The target is gas vesicle protein GvpG from Myxococcia.

Target sequence: MLIIDDLIAAPFKGVWWVFKKIHQATMDELESRQRQTRSELSELYMQLETGRITEAEFDAREKELLDRLDEIKKMREGPSPPAPPGEER

Starting minibinder: WKEELVEIFEEFFKKMPPPLRKLYLKHFKKELEEFKEEMAEDDDEEAKAFKKAVKELLEAILKAFEKILAD

The two are predicted to dock like this:
Amino acid sequence: MLIIDDLIAAPFKGVWWVFKKIHQATMDELESRQRQTRSELSELYMQLETGRITEAEFDAREKELLDRLDEIKKMREGPSPPAPPGEER
Amino acid sequence: WKEELVEIFEEFFKKMPPPLRKLYLKHFKKELEEFKEEMAEDDDEEAKAFKKAVKELLEAILKAFEKILAD
Repeated sequence: MLIIDDLIAAPFKGVWWVFKKIHQATMDELESRQRQTRSELSELYMQLETGRITEAEFDAREKELLDRLDEIKKMREGPSPPAPPGEER
Repeated sequence: WKEELVEIFEEFFKKMPPPLRKLYLKHFKKELEEFKEEMAEDDDEEAKAFKKAVKELLEAILKAFEKILAD
């Protein structure tokens, strides 16, 4: 009985475990990118304060960074990986 | 079974915004490489056979993800 559905269930747990790790690594990178983008925004504010950029340059760049933060936020709210194998306990 | 598993993860992947799909593929490939390295370290042939089945399923899912991203 090499083709019954029960024979597939055990490797399914292995796939799920690997995908949990993939998901965690992906979310960690998104958090890192969010942190980096916030740092860029802080530096941009500093550049405006010190007169290194004009208000027009600041407004354009700020909008770009805020749009990037919003995109990252939406990506972090993406779906969680499926967990088809049941965990007994 | 194998086809049903791939469809489940395809649905998951299709719900992602495209930038997230790229990032997911990057980490998928990295984790799969690490999984292969763990297989090479095992002396137990039964453990290797089990992990080989898992590797084949992961590769099928990765191929499906790459196809979705190419569209």

All structures and changes in binding here come from computation, not from measurement.

The first candidate, L23Y/V54M, is predicted to bind about as well as the starting design, which remains the parent, the design that new swaps are made on. In the binder's second helix, the larger Y23 gives up target T26 and reaches target R33 and M75. In the third helix, M54 keeps target P11 and G14 but loses V15. The gains and losses may simply offset each other.

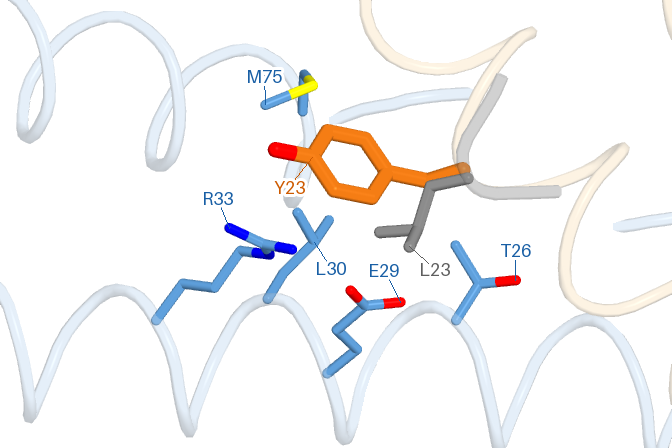
Binder swap L23Y, with the old side chain in gray, the new one in orange, and target T26, E29, L30, R33 and M75 in blue. Dashes in these pictures mark polar contacts in a single prediction; only those that persist from model to model count as bonds in the text.

L5H/Y24R is predicted to bind worse. Binder L5, in the first helix, lies against target F12 and V15, while histidine keeps only the former. R24 still hydrogen bonds to target H23 and adds a bond to the backbone of target P79, but leaves target F19 and I22. The new polar contact probably cannot repay the lost hydrophobic packing.

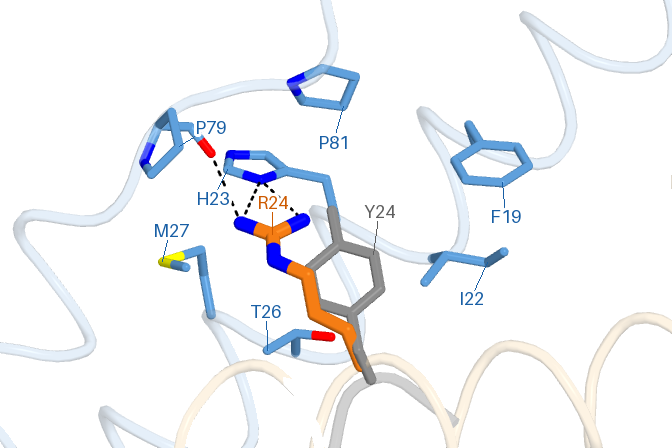
Binder swap Y24R among target F19, I22, H23, T26 and P79.

With F28L/L58M, predicted binding is essentially unchanged. The smaller L28 in the binder's second helix holds on to target I22 but no longer reaches F19. In the third helix, M58 covers target V15, V18 and F19 just as leucine does. Both swaps preserve hydrophobic character, which may be why they are tolerated, but neither is kept.

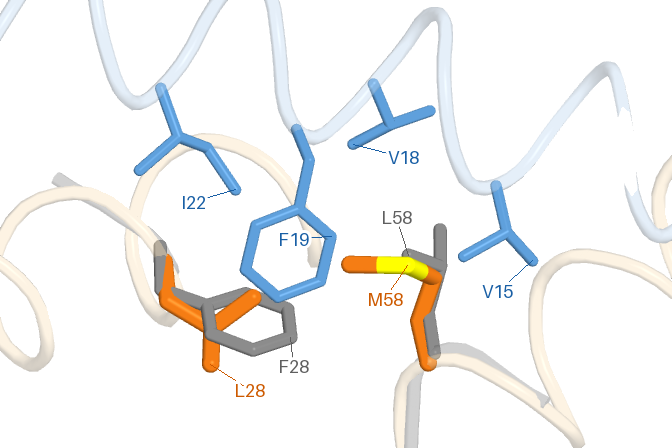
Binder swaps F28L and L58M beside target V15, V18, F19 and I22.

F12W/L23Y performs about the same as the parent in silico and is not carried forward. Binder F12, in the first helix, rests against target F19 and the loop from P79 to P82. Tryptophan keeps those contacts, and its ring NH can bond to the backbone of target P79 and S80. Y23 adds a hydrogen bond to target R33 but again loses T26. Extra hydrogen bonds bring no net benefit here, perhaps because packing is lost, including that of binder Y24 on target F19.

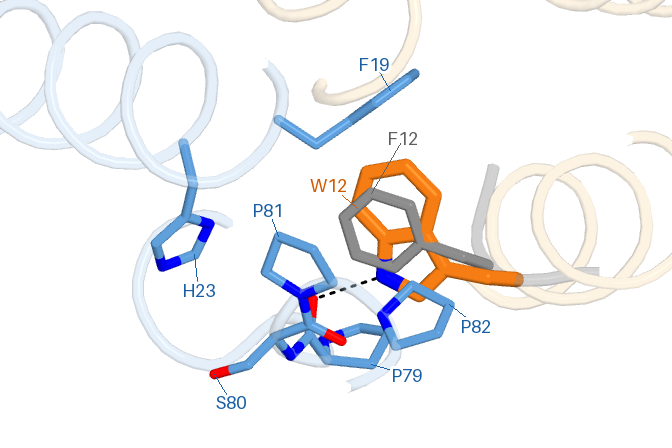
Binder swap F12W with target F19, H23 and P79 through P82.

F9Y/Y24H is predicted to improve binding and becomes the parent. In the binder's first helix, Y9 meets the same target residues as phenylalanine, V15, F19 and P82, now with a hydroxyl on the ring. H24 stays against target F19 and I22 while dropping T26 and the hydrogen bond to H23. Binder W1 also picks up target F12. Unlike arginine, histidine at 24 preserves the hydrophobic contacts, so a compact ring may suit this spot, though neither swap can be credited alone.

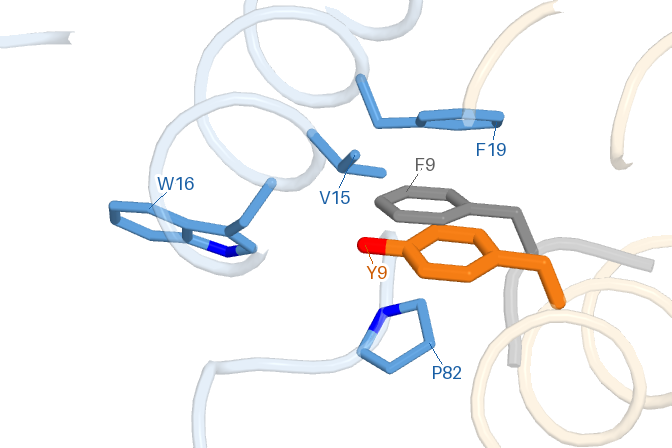
Binder swap F9Y next to target V15, W16, F19 and P82.

Y9L/M16V underperforms badly in silico. No reliable bound arrangement emerges, so only the old contacts offer clues. Binder Y9 spans from V15 and F19 on the target's helix to P82 on its loop, and M16, in a binder loop, rests on target P79. The shorter, branched replacements may be unable to reach across these surfaces.

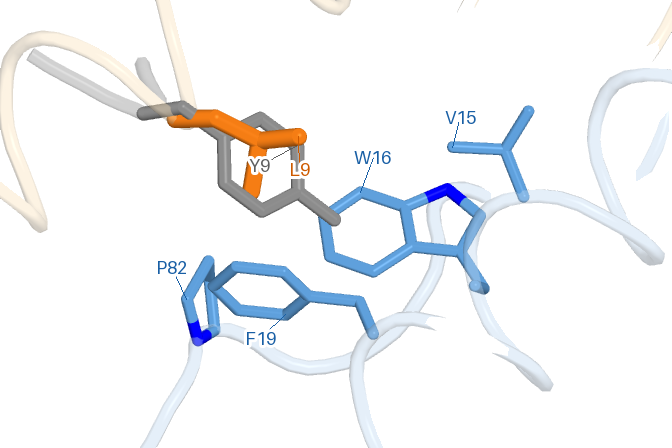
Binder swap Y9L with target V15, W16, F19 and P82.

M16I/K26R is predicted to impair binding. Binder I16 only grazes target P79, where methionine sits firmly. In the second helix, R26 repeats lysine's salt bridge to target E29 and its proximity to the like charge of target R33. With the charge pattern unchanged, the weaker loop contact is a plausible cause.

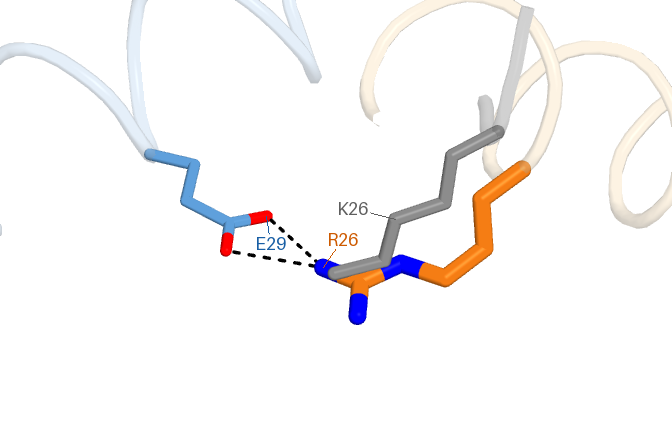
Binder swap K26R beside target E29.

For F12Q/I61F, predicted binding is far worse, and the binder cannot be placed on the target with confidence. Glutamine removes the binder ring that lies along target F19 and the proline-rich loop. Phenylalanine adds bulk in the third helix, where binder I61 already meets target F19. Lost aromatic surface, crowding or both could be responsible.

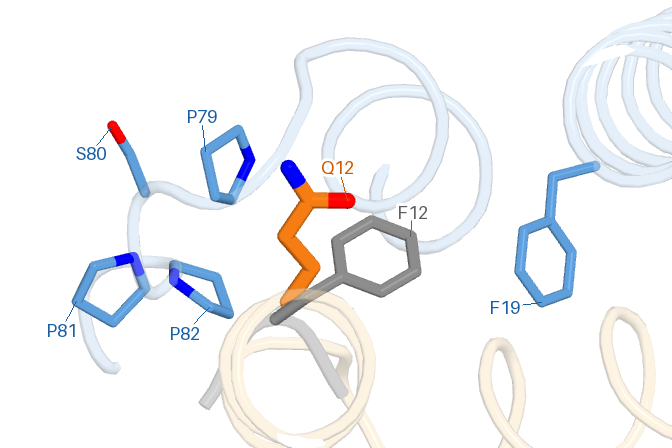
Binder swap F12Q with target F19 and P79 through P82.

Y9F/L58F is predicted to bind much worse. Binder F9 retains tyrosine's packing partners and adds target W16, but F58 loses target F19 despite being larger than leucine. Binder H24 trades target F19 and I22 for H23, and binder M16 leaves target P79. These scattered changes suggest that a rigid ring at 58 disturbs the fit, although reverting position 9 may also cost something.

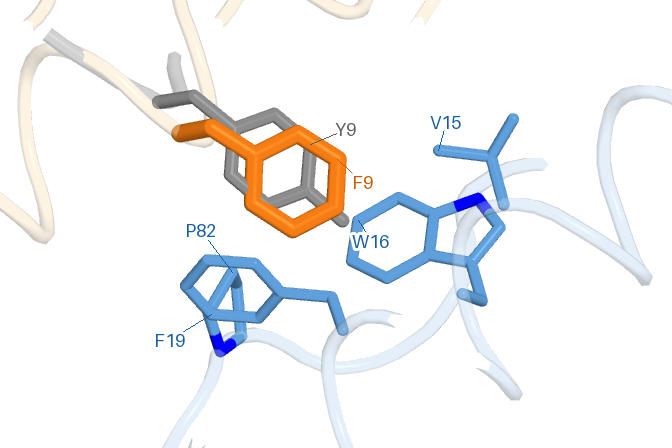
Binder swap Y9F among target V15, W16, F19 and P82.

K2D/F35H outperforms the parent in silico, and both swaps are carried forward. Binder position 2 has no lasting contact with the target before or after, and position 35, in the second helix, only brushes target V18 with either ring. Binder L23 newly reaches target R33, but the contacts do little to explain the gain. Aspartate often stabilizes the start of a helix, so an effect on the binder's own fold is one possibility.

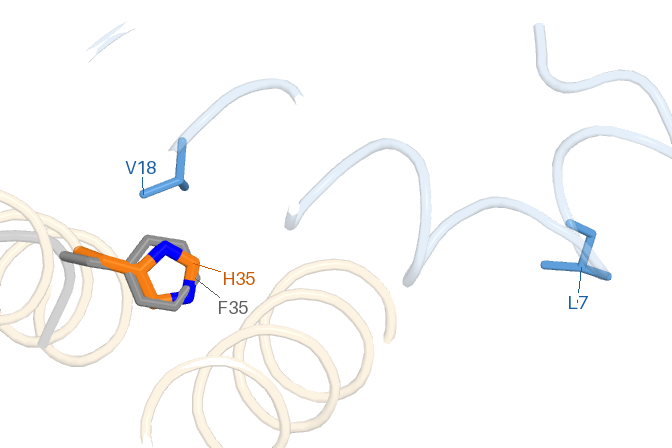
Binder swap F35H with target L7 and V18.

L58F/F65L is predicted to impair binding severely. This time F58 keeps target V15, V18 and F19, while L65, farther along the third helix, loses phenylalanine's contact with target F19. Binder L5 and Y9 both come away from target V15, and Y9 loses a hydrogen bond it makes in the parent to the backbone of target P82. Both candidates containing L58F fare very poorly, which casts suspicion on that swap without isolating it.

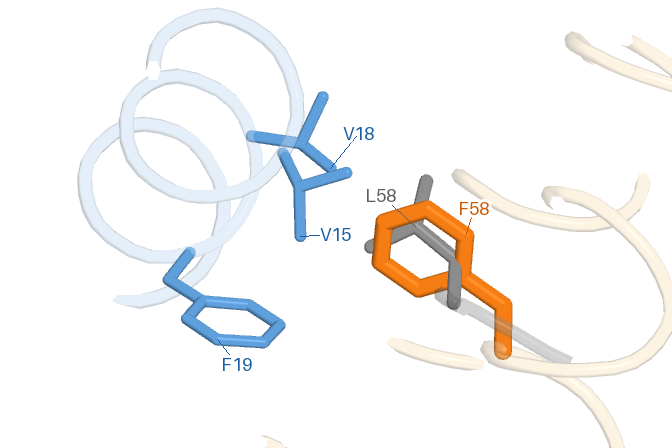
Binder swap L58F beside target V15, V18 and F19.

W1S/V54I is predicted to bind better and takes over as the parent. At the binder's tip, W1 lies on target P11 and F12, whereas serine only skims the latter. I54 contacts target P11 and G14 in place of valine's G14 and V15, and binder L57 gains target F12. The third helix may now sit more snugly at this end of the target. The gain comes despite losing both the tryptophan and the hydrogen bond from binder Y9 to target P82, so neither appears essential.

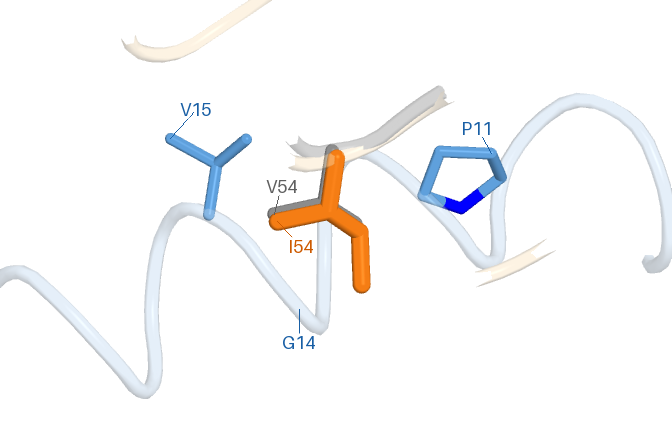
Binder swap V54I with target P11, G14 and V15.

A53E/I61V underperforms by a wide margin in silico. Both third-helix positions keep their partners, target P11 for E53 and target F19 for V61. The losses appear in the binder's first helix, where L5 leaves target F12, Y9 leaves target V15, and binder F12 leaves target F19. A charge against nonpolar proline, or a smaller side chain at 61, may alter how the whole bundle sits.

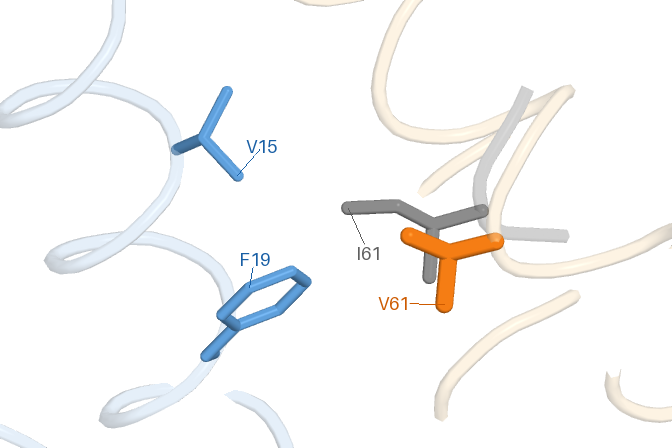
Binder swap I61V next to target V15 and F19.

With M16L/H24Y, binding is predicted to be worse. Binder L16 still meets target P79, and the restored Y24 adds target H23 and T26 to histidine's contacts. Meanwhile, binder F12 loses target F19. Touching more of the target is no guarantee of a better fit, and the larger ring may come at the expense of packing around target F19.

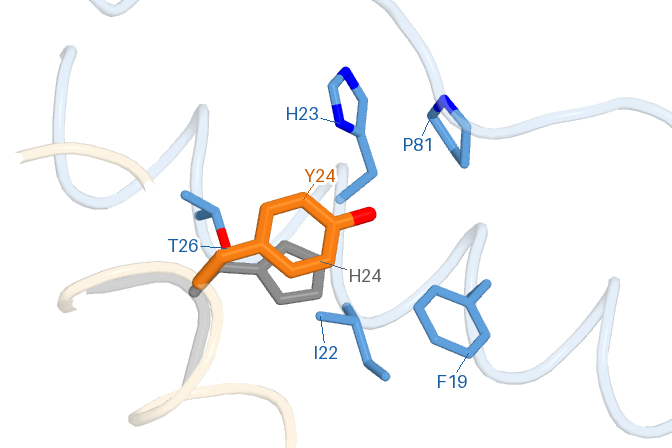
Binder swap H24Y among target F19, I22, H23, T26 and P81.

L5N/K30R underperforms the parent in silico. Like histidine before it, asparagine at binder position 5 keeps target F12 but loses V15. In the second helix, R30 makes only a glancing contact with target A25, where lysine has no steady partner. Binder L57 also loses target P11. Both polar replacements of L5 belong to poorer candidates, consistent with a preference for a hydrophobic side chain there.

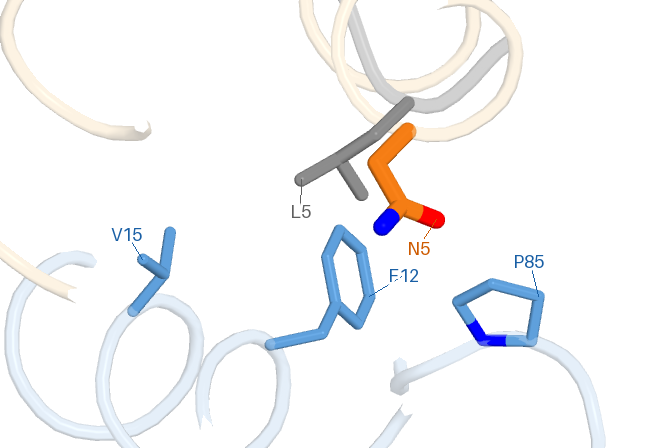
Binder swap L5N with target F12, V15 and P85.

E31P/L57E is predicted to bind far worse. Binder E31 forms a salt bridge with target K21 and lies against I22, while proline loses the bridge and hardly reaches I22. Lacking a backbone NH, it may also distort the second helix. Binder L57 covers target P11, F12 and V15, but glutamate retains only V15 and brings a charge to a nonpolar patch. Either swap could do substantial harm.

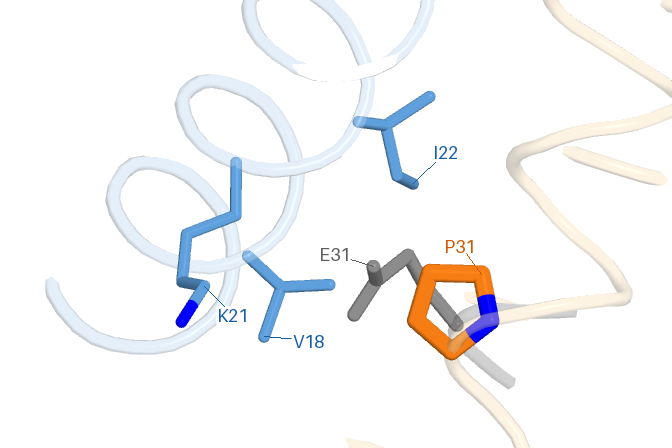
Binder swap E31P beside target V18, K21 and I22.

L23P/L58K is predicted to impair binding sharply, with no dependable model of the complex. In the parent, binder L23 lies across target T26, E29, L30 and R33, and binder L58 sits on target V15, V18 and F19. Proline probably disrupts the second helix, while lysine would have to bury its charge among hydrophobic side chains.

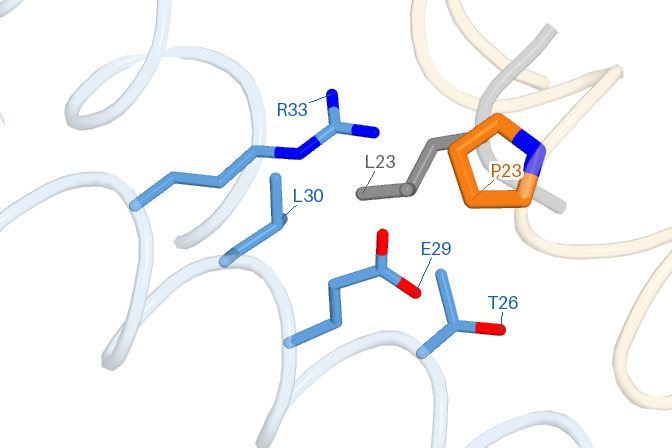
Binder swap L23P with target T26, E29, L30 and R33.

F12W/H24Y underperforms in silico. Binder W12 again bonds to the backbone of target P79 and S80, and Y24 again extends to target H23 and T26. Binder P19 loses target M75, but the contacts offer no clear explanation. Since F12W appears earlier in a neutral pair and both returns to Y24 fare worse, tyrosine is the likelier liability.

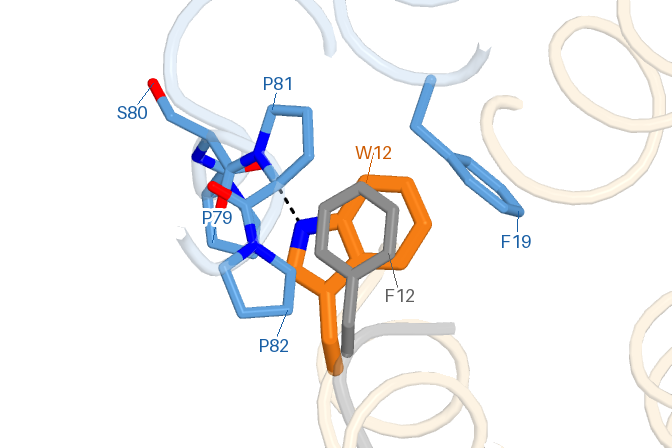
Binder swap F12W alongside target F19 and P79 through P82.

P19A/L20R is predicted to bind much worse, and its position on the target is uncertain. At the start of the parent's second helix, P19 contacts target E71 and M75, and L20 also leans on M75. Alanine removes a rigid ring that may shape this corner, and arginine replaces a hydrophobic partner for the methionine with a charged one.

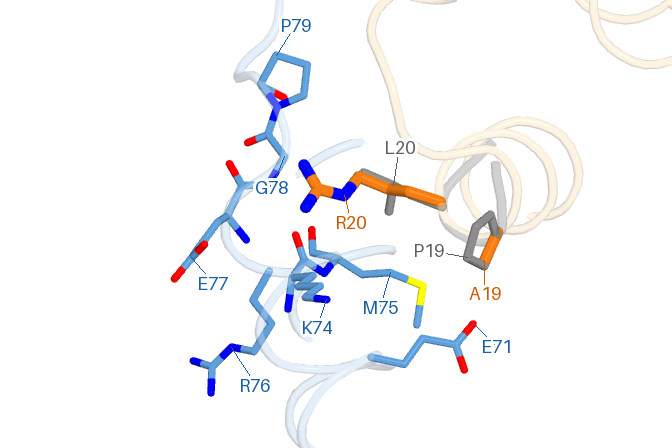
Binder swaps P19A and L20R laid onto the parent's pose, with target E71, K74, M75 and P79.

The best design overall is the parent left by W1S/V54I. It carries W1S/K2D/F9Y/Y24H/F35H/V54I, has a confidently modelled interface, and is predicted to bind far better than the starting design.

Final sequence: SDEELVEIYEEFFKKMPPPLRKLHLKHFKKELEEHKEEMAEDDDEEAKAFKKAIKELLEAILKAFEKILAD

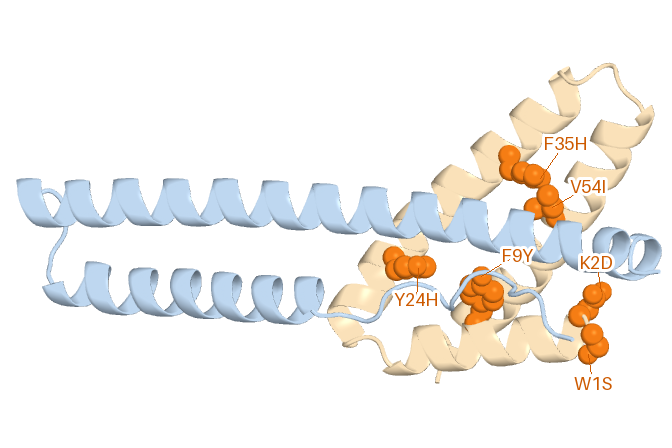
The whole final complex, with the target in pale blue, the binder in pale orange, and side chains that differ from the start as orange spheres.

The predictions favor a binder that closely covers the target's hydrophobic helical face from P11 to I22. Target F19 is the center, surrounded by binder Y9, F12, H24, F28, L58, I61 and F65. Binder L5, F50, A53, I54 and L57 extend the nonpolar cover toward target A10 through V15. Aromatic rings at binder positions 9 and 12 link the target's helix to its proline-rich loop, while binder M16 holds target P79 and binder P19 and L20 hold target M75. Along the more polar stretch, binder L23 supplies packing, binder K26 and H27 pair with target E29, and binder E31 pairs with target K21.

Because the swaps come in pairs, preferences at single positions are inferences. On the binder, the predictions favor tyrosine at 9 together with a compact histidine at 24, methionine at 16, an aliphatic side chain such as leucine or methionine at 58, and isoleucine at 54 together with serine at 1. Polar residues suit the peripheral positions 1, 2 and 35. They disfavor polar or charged replacements at 5, 12, 20, 53, 57 and 58, phenylalanine at 58, size changes at 61, and new prolines within the second helix. Above all, they favor preserving the fit around target V15 and F19 over adding bulk or hydrogen bonds.